A phenylalanine on a loop of the target sat in the midst of this binding site, with nanobody side chains gathered around its ring. The target was a DUF6636 domain-containing protein from Rhodococcus, possibly just one domain of it, and the binder was a 122-residue nanobody. Nothing was tested at the bench: every structure and every effect on binding was a model's prediction.

Here was the target: PVDPARYAAVNDEVGWKSPSGNVYCKLGSTAFSSGCQATDAPVPDGADCDKPPFSADEMSKGFFLDPGKVTPMCFNQGAFGVENAQSLDYNTSISHLGYTCYSRLEAMVCDAGSGHGFVLSMQQATSN

And here was the starting nanobody: QVQLVESGGGVVQAGGSLRLSCAASGSISNIFVMAWYRQAPGNVRRLVAAILAQNGATNYEDSVRGRFTISRDNAENTVSLQMNSLKPEDTAIYYCNVRQLLRRGGRSKDSWGQGTQVTVSS

Here is the predicted structure of the unmutated complex.
Amino acid sequence: PVDPARYAAVNDEVGWKSPSGNVYCKLGSTAFSSGCQATDAPVPDGADCDKPPFSADEMSKGFFLDPGKVTPMCFNQGAFGVENAQSLDYNTSISHLGYTCYSRLEAMVCDAGSGHGFVLSMQQATSN
Amino acid sequence: QVQLVESGGGVVQAGGSLRLSCAASGSISNIFVMAWYRQAPGNVRRLVAAILAQNGATNYEDSVRGRFTISRDNAENTVSLQMNSLKPEDTAIYYCNVRQLLRRGGRSKDSWGQGTQVTVSS
């Protein structure tokens, strides 16, 4: 586990990117302030990605995290990017505000508590 | 700058209903989330409900789920909170919040209203 203070952004938020740069994540205390989005990923089941003027290919894919809840999304904005984001090295993890995210070679894997979480990579966008 | 004006607060008996409204004006581009928070005396301000601008997805505090409904007015950048089956524990100052995403990715700005009092008598 890494020290979350090393990834501090504004306020109580921490943010990072995957080593490949495909996935950006942030954890914060307000609603819709936590989650990950990927430039390249499959459309998650349950995400409504047919929202003009944007097509699914034009949007990033990912998930919001809230306490005990994961929400699949296509994002038309950079919700989780931070300026000059540091990478969370493979085989490390970060815990903040009751969430834990694992940086794995195959995917970013985040846990919202109560058995809910997601897996996000170029090949996979799934949640439970 | 964003100005937020709450209305609809007041005194109501337990079991009753109130509808709060918040109108956002000013520099209101790139709204990402609109939300209601509340603060009871001696406590921190806590989320009650939030709605995502992109698609209307909602998030509710567990104690209000099924009783409160957040909604956004299509035309006017107004967010409302319908509060049914009110309990004395719902007594608090209710604050409107708007979060805007800035053009530099991942940065955001929160704006807050002045608050409106809700008092639920037993």
């Amino acid at each position: 586990p890494v020290d979350p203070a090393r990834y501090a952004a504004v306020n109580d938020e921490v943010g990072w990117k995957s080593p490949s740069g495909n996935v950006y994540c942030k954890l914060g205390s307000t609603a819709f302030s936590s989650g990950c989005q990927a430039t390249d990923a499959p459309v998650p089941d349950g995400a409504d990605c047919d929202k003009p003027p944007f097509s699914a290919d034009e949007m990033s894919k990912g998930f919001f995290l809230d306490p005990g809840k994961v929400t699949p999304m296509c994002f038309n904005q950079g919700a989780f990017g931070v300026e000059n984001a540091q990478s969370l090295d493979y085989n490390t993890s970060i815990s903040h505000l009751g969430y834990t995210c694992y940086s794995r070679l195959e995917a970013m894997v985040c846990d919202a508590g109560s058995g809910h979480g997601f897996v996000l990579s170029m090949q996979q966008a799934t949640s439970n | 700058q964003v100005q937020l004006v709450e209305s609809g607060g007041g005194v109501v008996q337990a079991g009753g209903s109130l509808r709060l409204s918040c109108a956002a004006s000013g520099s209101i581009s790139n709204i990402f989330v609109m939300a209601w928070y509340r603060q009871a005396p001696g406590n921190v301000r806590r989320l009650v409900a939030a709605i995502l601008a992109q698609n209307g997805a909602t998030n509710y505090e567990d104690s209000v789920r099924g009783r409160f409904t957040i909604s956004r007015d299509n035309a006017e950048n107004t967010v409302s909170l319908q509060m049914n089956s009110l309990k004395p524990e719902d007594t608090a100052i209710y604050y409107c919040n708007v979060r805007q995403l800035l053009r530099r990715g991942g940065r955001s700005k929160d704006s807050w209203g002045q608050g409106t009092q809700v008092t639920v008598s037993s």

I'll number each chain sequentially, without an antibody numbering scheme. That phenylalanine was target F32, and the binder happened to have its own F32, in CDR1. Mutations always refer to the binder.

We began with R99V, under which the interface was predicted to become neither stronger nor weaker. This CDR3 arginine had hydrogen-bonded to target T30 and the backbone of A31 and F32, and leaned on S33. Valine made no lasting contact, and binder R107 lost its salt bridge to target E83. Those interactions apparently added little on balance, and we kept the starting design.

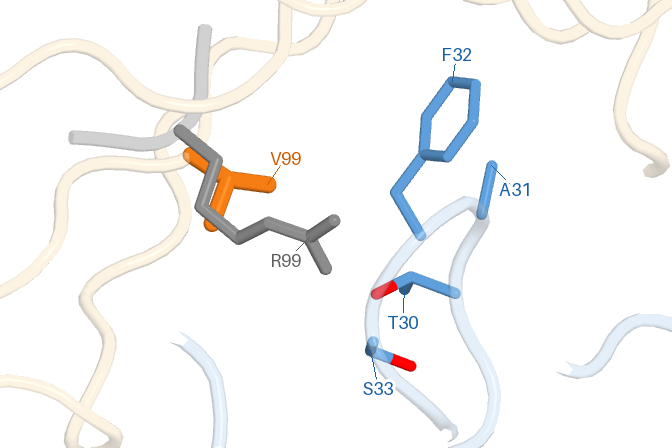
R99V beside target T30, A31, F32 and S33, with the old side chain gray, the new one orange and the target's residues blue. Throughout, dashed lines are the polar contacts of just the one model drawn; the discussion ignores those that don't recur across predictions.

The N55V+G105T variant was compared with the starting design, and its predicted binding was judged far worse. Binder N55 had only grazed target K51 and M73, and binder G105 the stretch from target G81 to E83. Afterward, the model could not place the nanobody reliably. Such light contacts did not explain that, and neither mutation could be blamed alone.

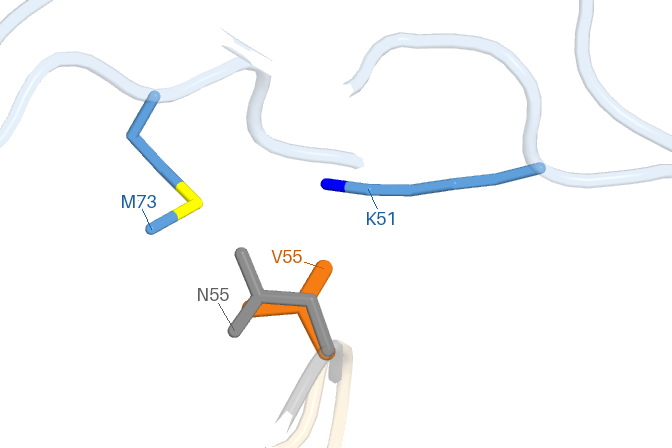
N55V, with target K51 and M73.

With Q54I, predicted binding went down sharply. The CDR2 glutamine had hydrogen-bonded to the backbone of target C74 and N76 while resting against N76. Isoleucine's side chain cannot form such bonds, which may be why no dependable binding arrangement emerged.

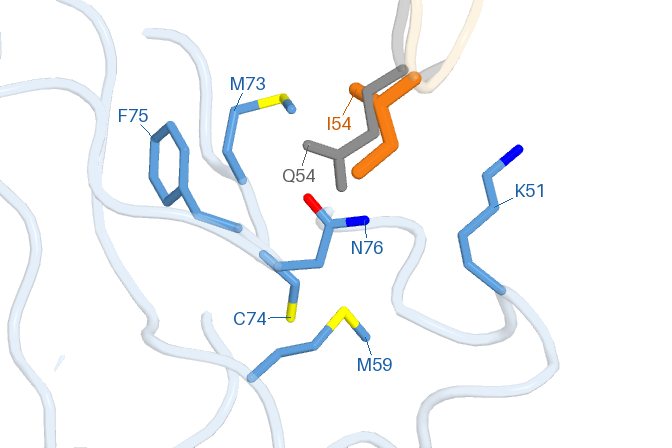
Q54I among target K51, M73, C74, F75 and N76.

Next came R99V+L101S, for which modelled binding held about level. Valine again gave up the arginine's contacts. Binder L101 had lain against target Q77, whereas serine bonded to Q77 through its own backbone and also to the backbone of target G78. Other contacts shifted too, so gains may have offset losses. The starting design stayed.

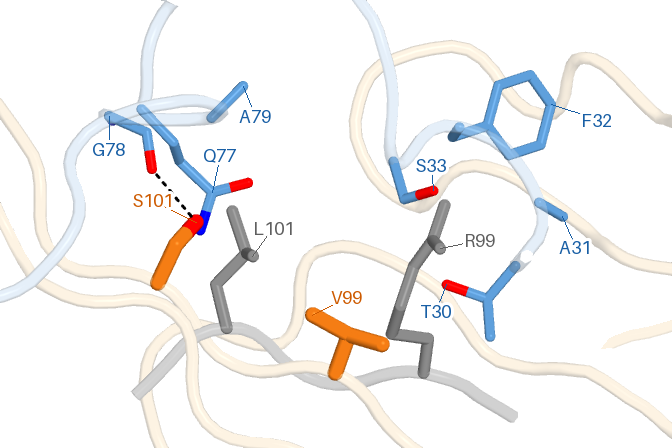
R99V+L101S, with target T30 to S33 and Q77 to A79.

The model said G106A greatly strengthened the interface. The CDR3 glycine had merely brushed target K26, G78, A79 and G81. Alanine nestled against target V82 and E83, and both it and binder R104 made backbone-to-backbone hydrogen bonds with target G81. A methyl group adds a little contact surface and restricts the backbone, so it plausibly settled one loop against the other. This became the best design so far.

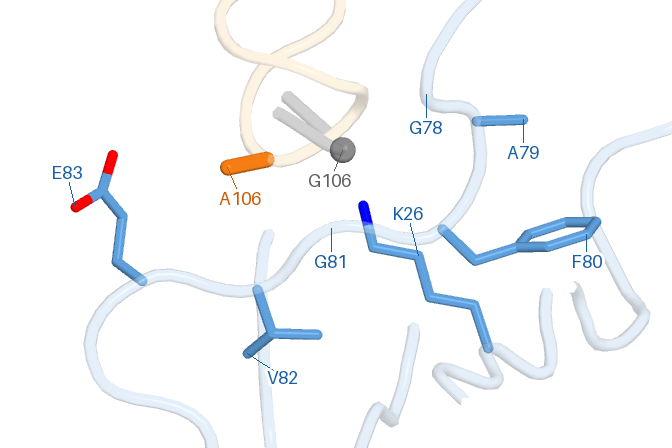
G106A beside target K26 and the loop from G78 to E83.

Following A57S+R104D, the complex showed improved binding in the prediction. At binder position 57, serine loosened alanine's contact with target F32. At 104, aspartate kept arginine's contact with target G78 and its backbone bond to G81, and added a backbone bond to F80. That grip evidently needed no positive charge, though neither mutation could take sole credit. Both were carried forward with G106A.

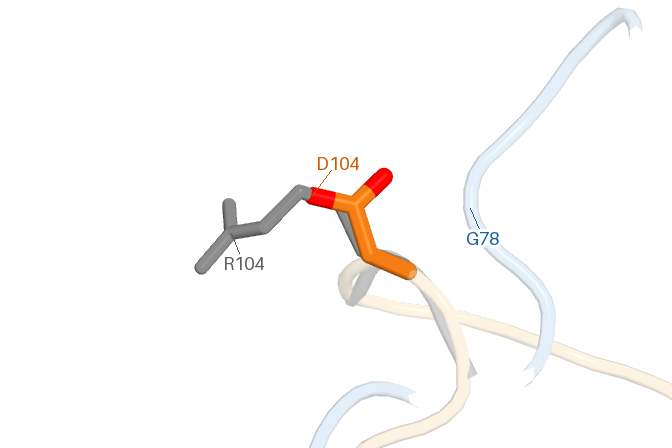
R104D, with target G78.

Under S108T, the interface was expected to become much weaker. The serine had hydrogen-bonded to target E13, which threonine hardly reached, and binder D104 now sat near the like charge of target E83. Threonine also has a hydroxyl, so I would infer that its extra methyl disturbed the loop's positioning. We did not keep it.

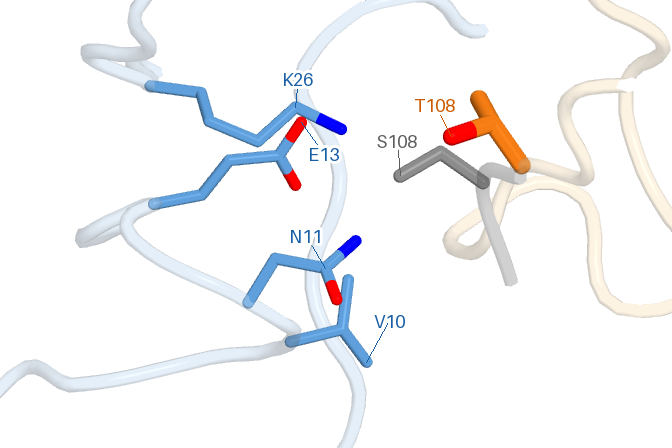
S108T near target V10, N11, E13 and K26.

The Q54Y variant was set against the best design so far, and its computed binding was far worse. In place of glutamine's bonds to the backbone of target C74 and N76, there was no trustworthy placement at all. Tyrosine can hydrogen-bond, but its rigid ring probably could not reproduce the amide's geometry.

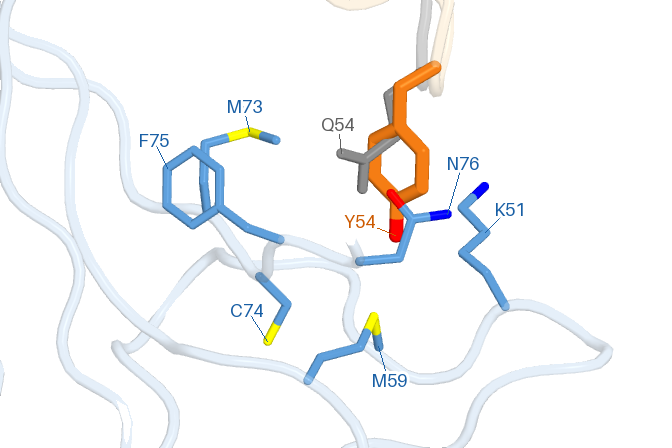
Q54Y among target K51, M73, C74, F75 and N76.

With N59W+G105Q, predicted binding fell steeply. Binder N59 had touched target F32, and tryptophan spread onto A31 and D66 as well. Binder G105 had bonded through its backbone to target K26, whereas glutamine turned to G78. Meanwhile, binder L101 and D104 came away from target A79 and G78. The added bulk seemed to displace useful contacts, though the two mutations could not be separated, and both were dropped.

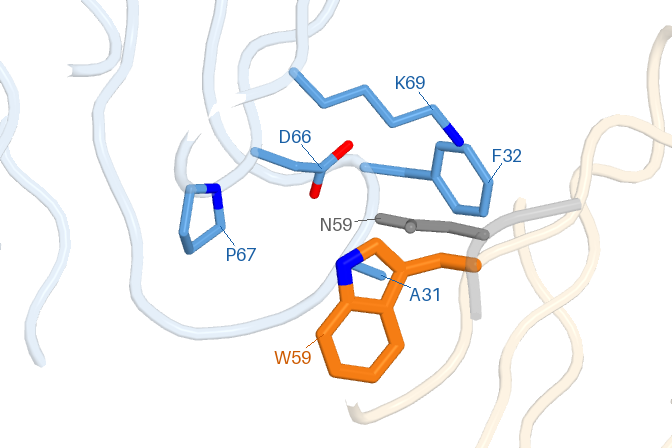
N59W beside target A31, F32, D66, P67 and K69.

Then came R103S, and modelled binding worsened greatly. The arginine had only skimmed target E83, and serine held no contact. Binder Y37 also lost its bond to the backbone of target A31, and binder L101 left target A79. Attraction between arginine and the acidic E83 may have mattered, but so faint a contact did not explain so large a loss.

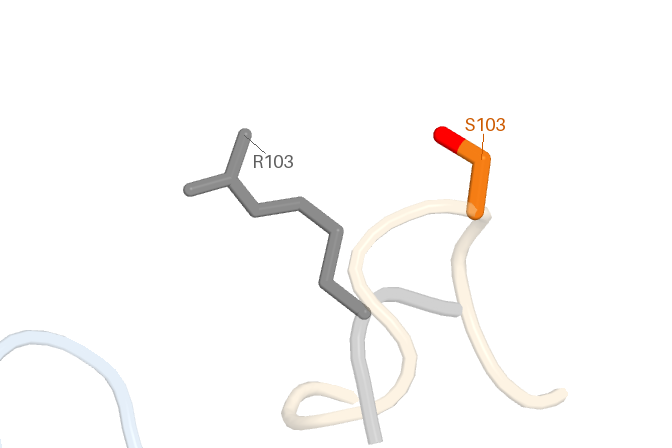
R103S, with the old binder laid onto the new pose and no target residue close enough to be drawn.

The model said V33R severely weakened the interface. The CDR1 valine had rested on target F32. Arginine kept that contact and added hydrogen bonds to target T30 and the backbone of A31, but binder Y37 lost its own bond to A31 and its snug contact with T30. The long, charged side chain may have intruded on space already well used, and valine stayed.

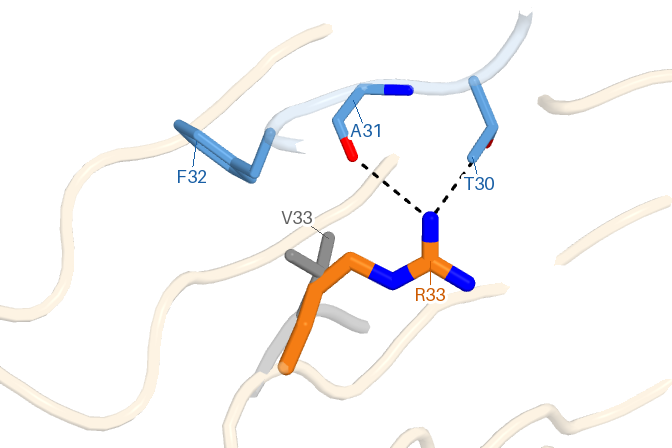
V33R, with target T30, A31 and F32.

Following A50L, the complex showed greatly impaired binding in the model. The small CDR2 alanine had sat directly against target F32, and with leucine the nanobody found no convincing position. Most likely, alanine had left just enough room for the target's ring.

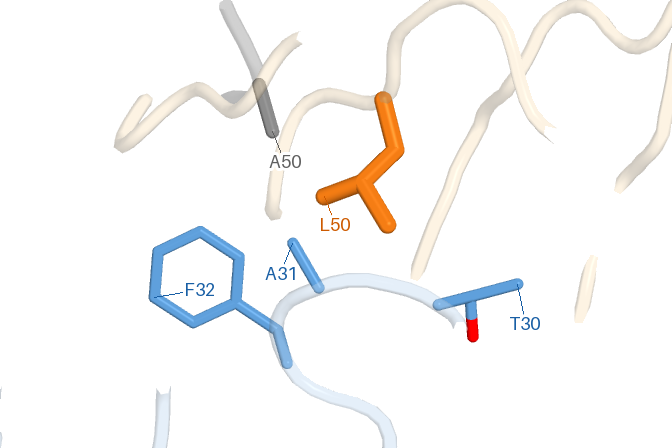
A50L, with target T30, A31 and F32.

Under A106Y, the interface was predicted to become far weaker. Tyrosine still touched target V82 and E83 and also lay against G81, but the backbone bonds from binder positions 104 and 106 to G81 were gone. The ring presumably pushed the loops apart, suggesting room for a methyl and little more. Alanine stayed.

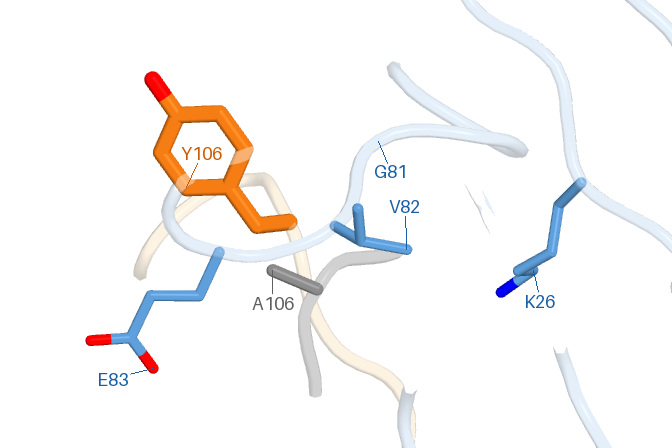
A106Y beside target K26, G81, V82 and E83.

The L52Y variant was compared with the best design so far, and its expected binding was much worse. The CDR2 leucine had bridged target F32, F64 and M73, a hydrophobic cluster. With tyrosine, the model could not settle on a complex. A longer, flatter side chain with a polar tip was probably a poor fit there.

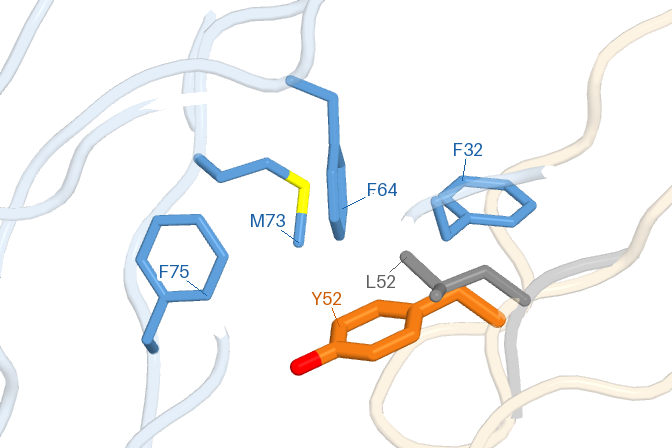
L52Y among target F32, F64, M73 and F75.

With Q54D+A106G, computed binding went down. Aspartate traded glutamine's bonds to the backbone of target C74 and N76 for a salt bridge with target K51. Glycine kept the backbone bond to target G81 but lost alanine's contact with V82 and E83. The salt bridge may have helped preserve a defined complex, but either mutation could have caused the decline, and neither was kept.

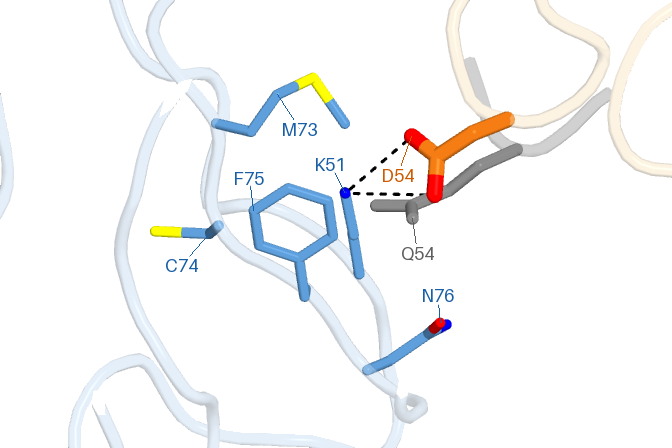
Q54D near target K51, M73, C74, F75 and N76.

We came to F32Y, and predicted binding improved. The binder's tyrosine lay against target F64, Q77 and A79, just as its phenylalanine had, while nearby binder N30 gained a hydrogen bond to target Q77. A hydroxyl might suit this partly polar edge, though no bond from it appeared to explain the gain. This became the best design so far.

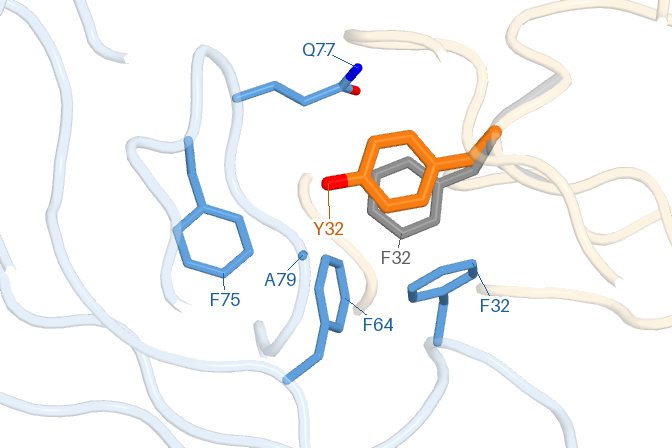
F32Y in the binder, with target F32, F64, F75, Q77 and A79.

The model said Q54G drastically weakened the interface. Glycine left no side chain to reach the backbone of target C74 and N76, and the nanobody's placement became uncertain. Since removing the side chain hurt as well, crowding alone seemed an unlikely explanation for this position's sensitivity. Glutamine stayed.

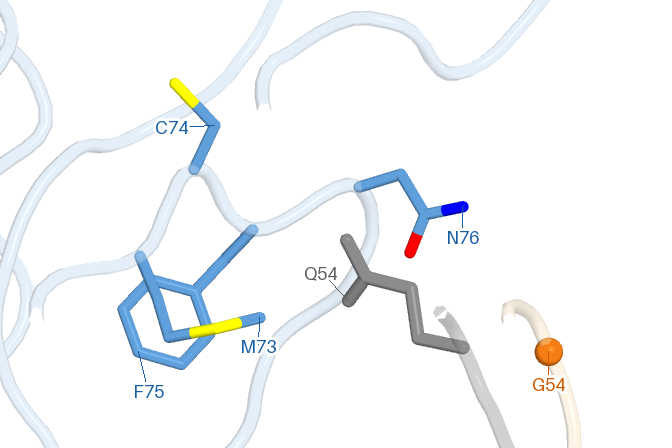
Q54G beside target M73, C74, F75 and N76.

The overall best design therefore carried F32Y+A57S+R104D+G106A. Its interface was modelled with confidence, and its predicted binding was far better than at the start.

Here was its sequence: QVQLVESGGGVVQAGGSLRLSCAASGSISNIYVMAWYRQAPGNVRRLVAAILAQNGSTNYEDSVRGRFTISRDNAENTVSLQMNSLKPEDTAIYYCNVRQLLRDGARSKDSWGQGTQVTVSS

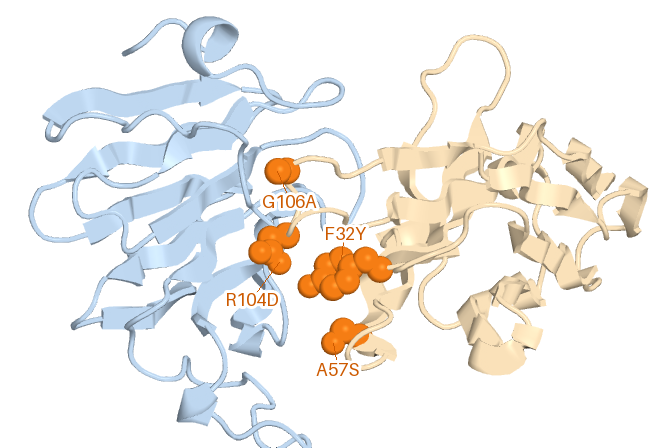
The whole final complex, with the target pale blue, the binder pale orange and the side chains that differ from the start as orange spheres.

So what did this target want? Around target F32, the predictions favored compact hydrophobic side chains: binder V33, A50 and L52, with the leucine also reaching target F64 and M73. They favored tyrosine at binder position 32, against target F64, Q77 and A79, and glutamine at 54, where its amide could bond to the backbone of target C74 and N76.

Along the target loop from G78 to E83, they favored close backbone pairing, with alanine at binder position 106 and aspartate at 104, the latter tested only together with S57. They also favored keeping binder R103, which formed a salt bridge with target E83 in the final model, and binder S108, bonded to target E13. Binder R99 appeared replaceable, at least in the starting design.

Above all, the predictions argued against extra bulk at binder positions 33, 50, 52, 106 and 108, against giving up the glutamine at 54, and against adding contacts at the expense of those already seating the nanobody.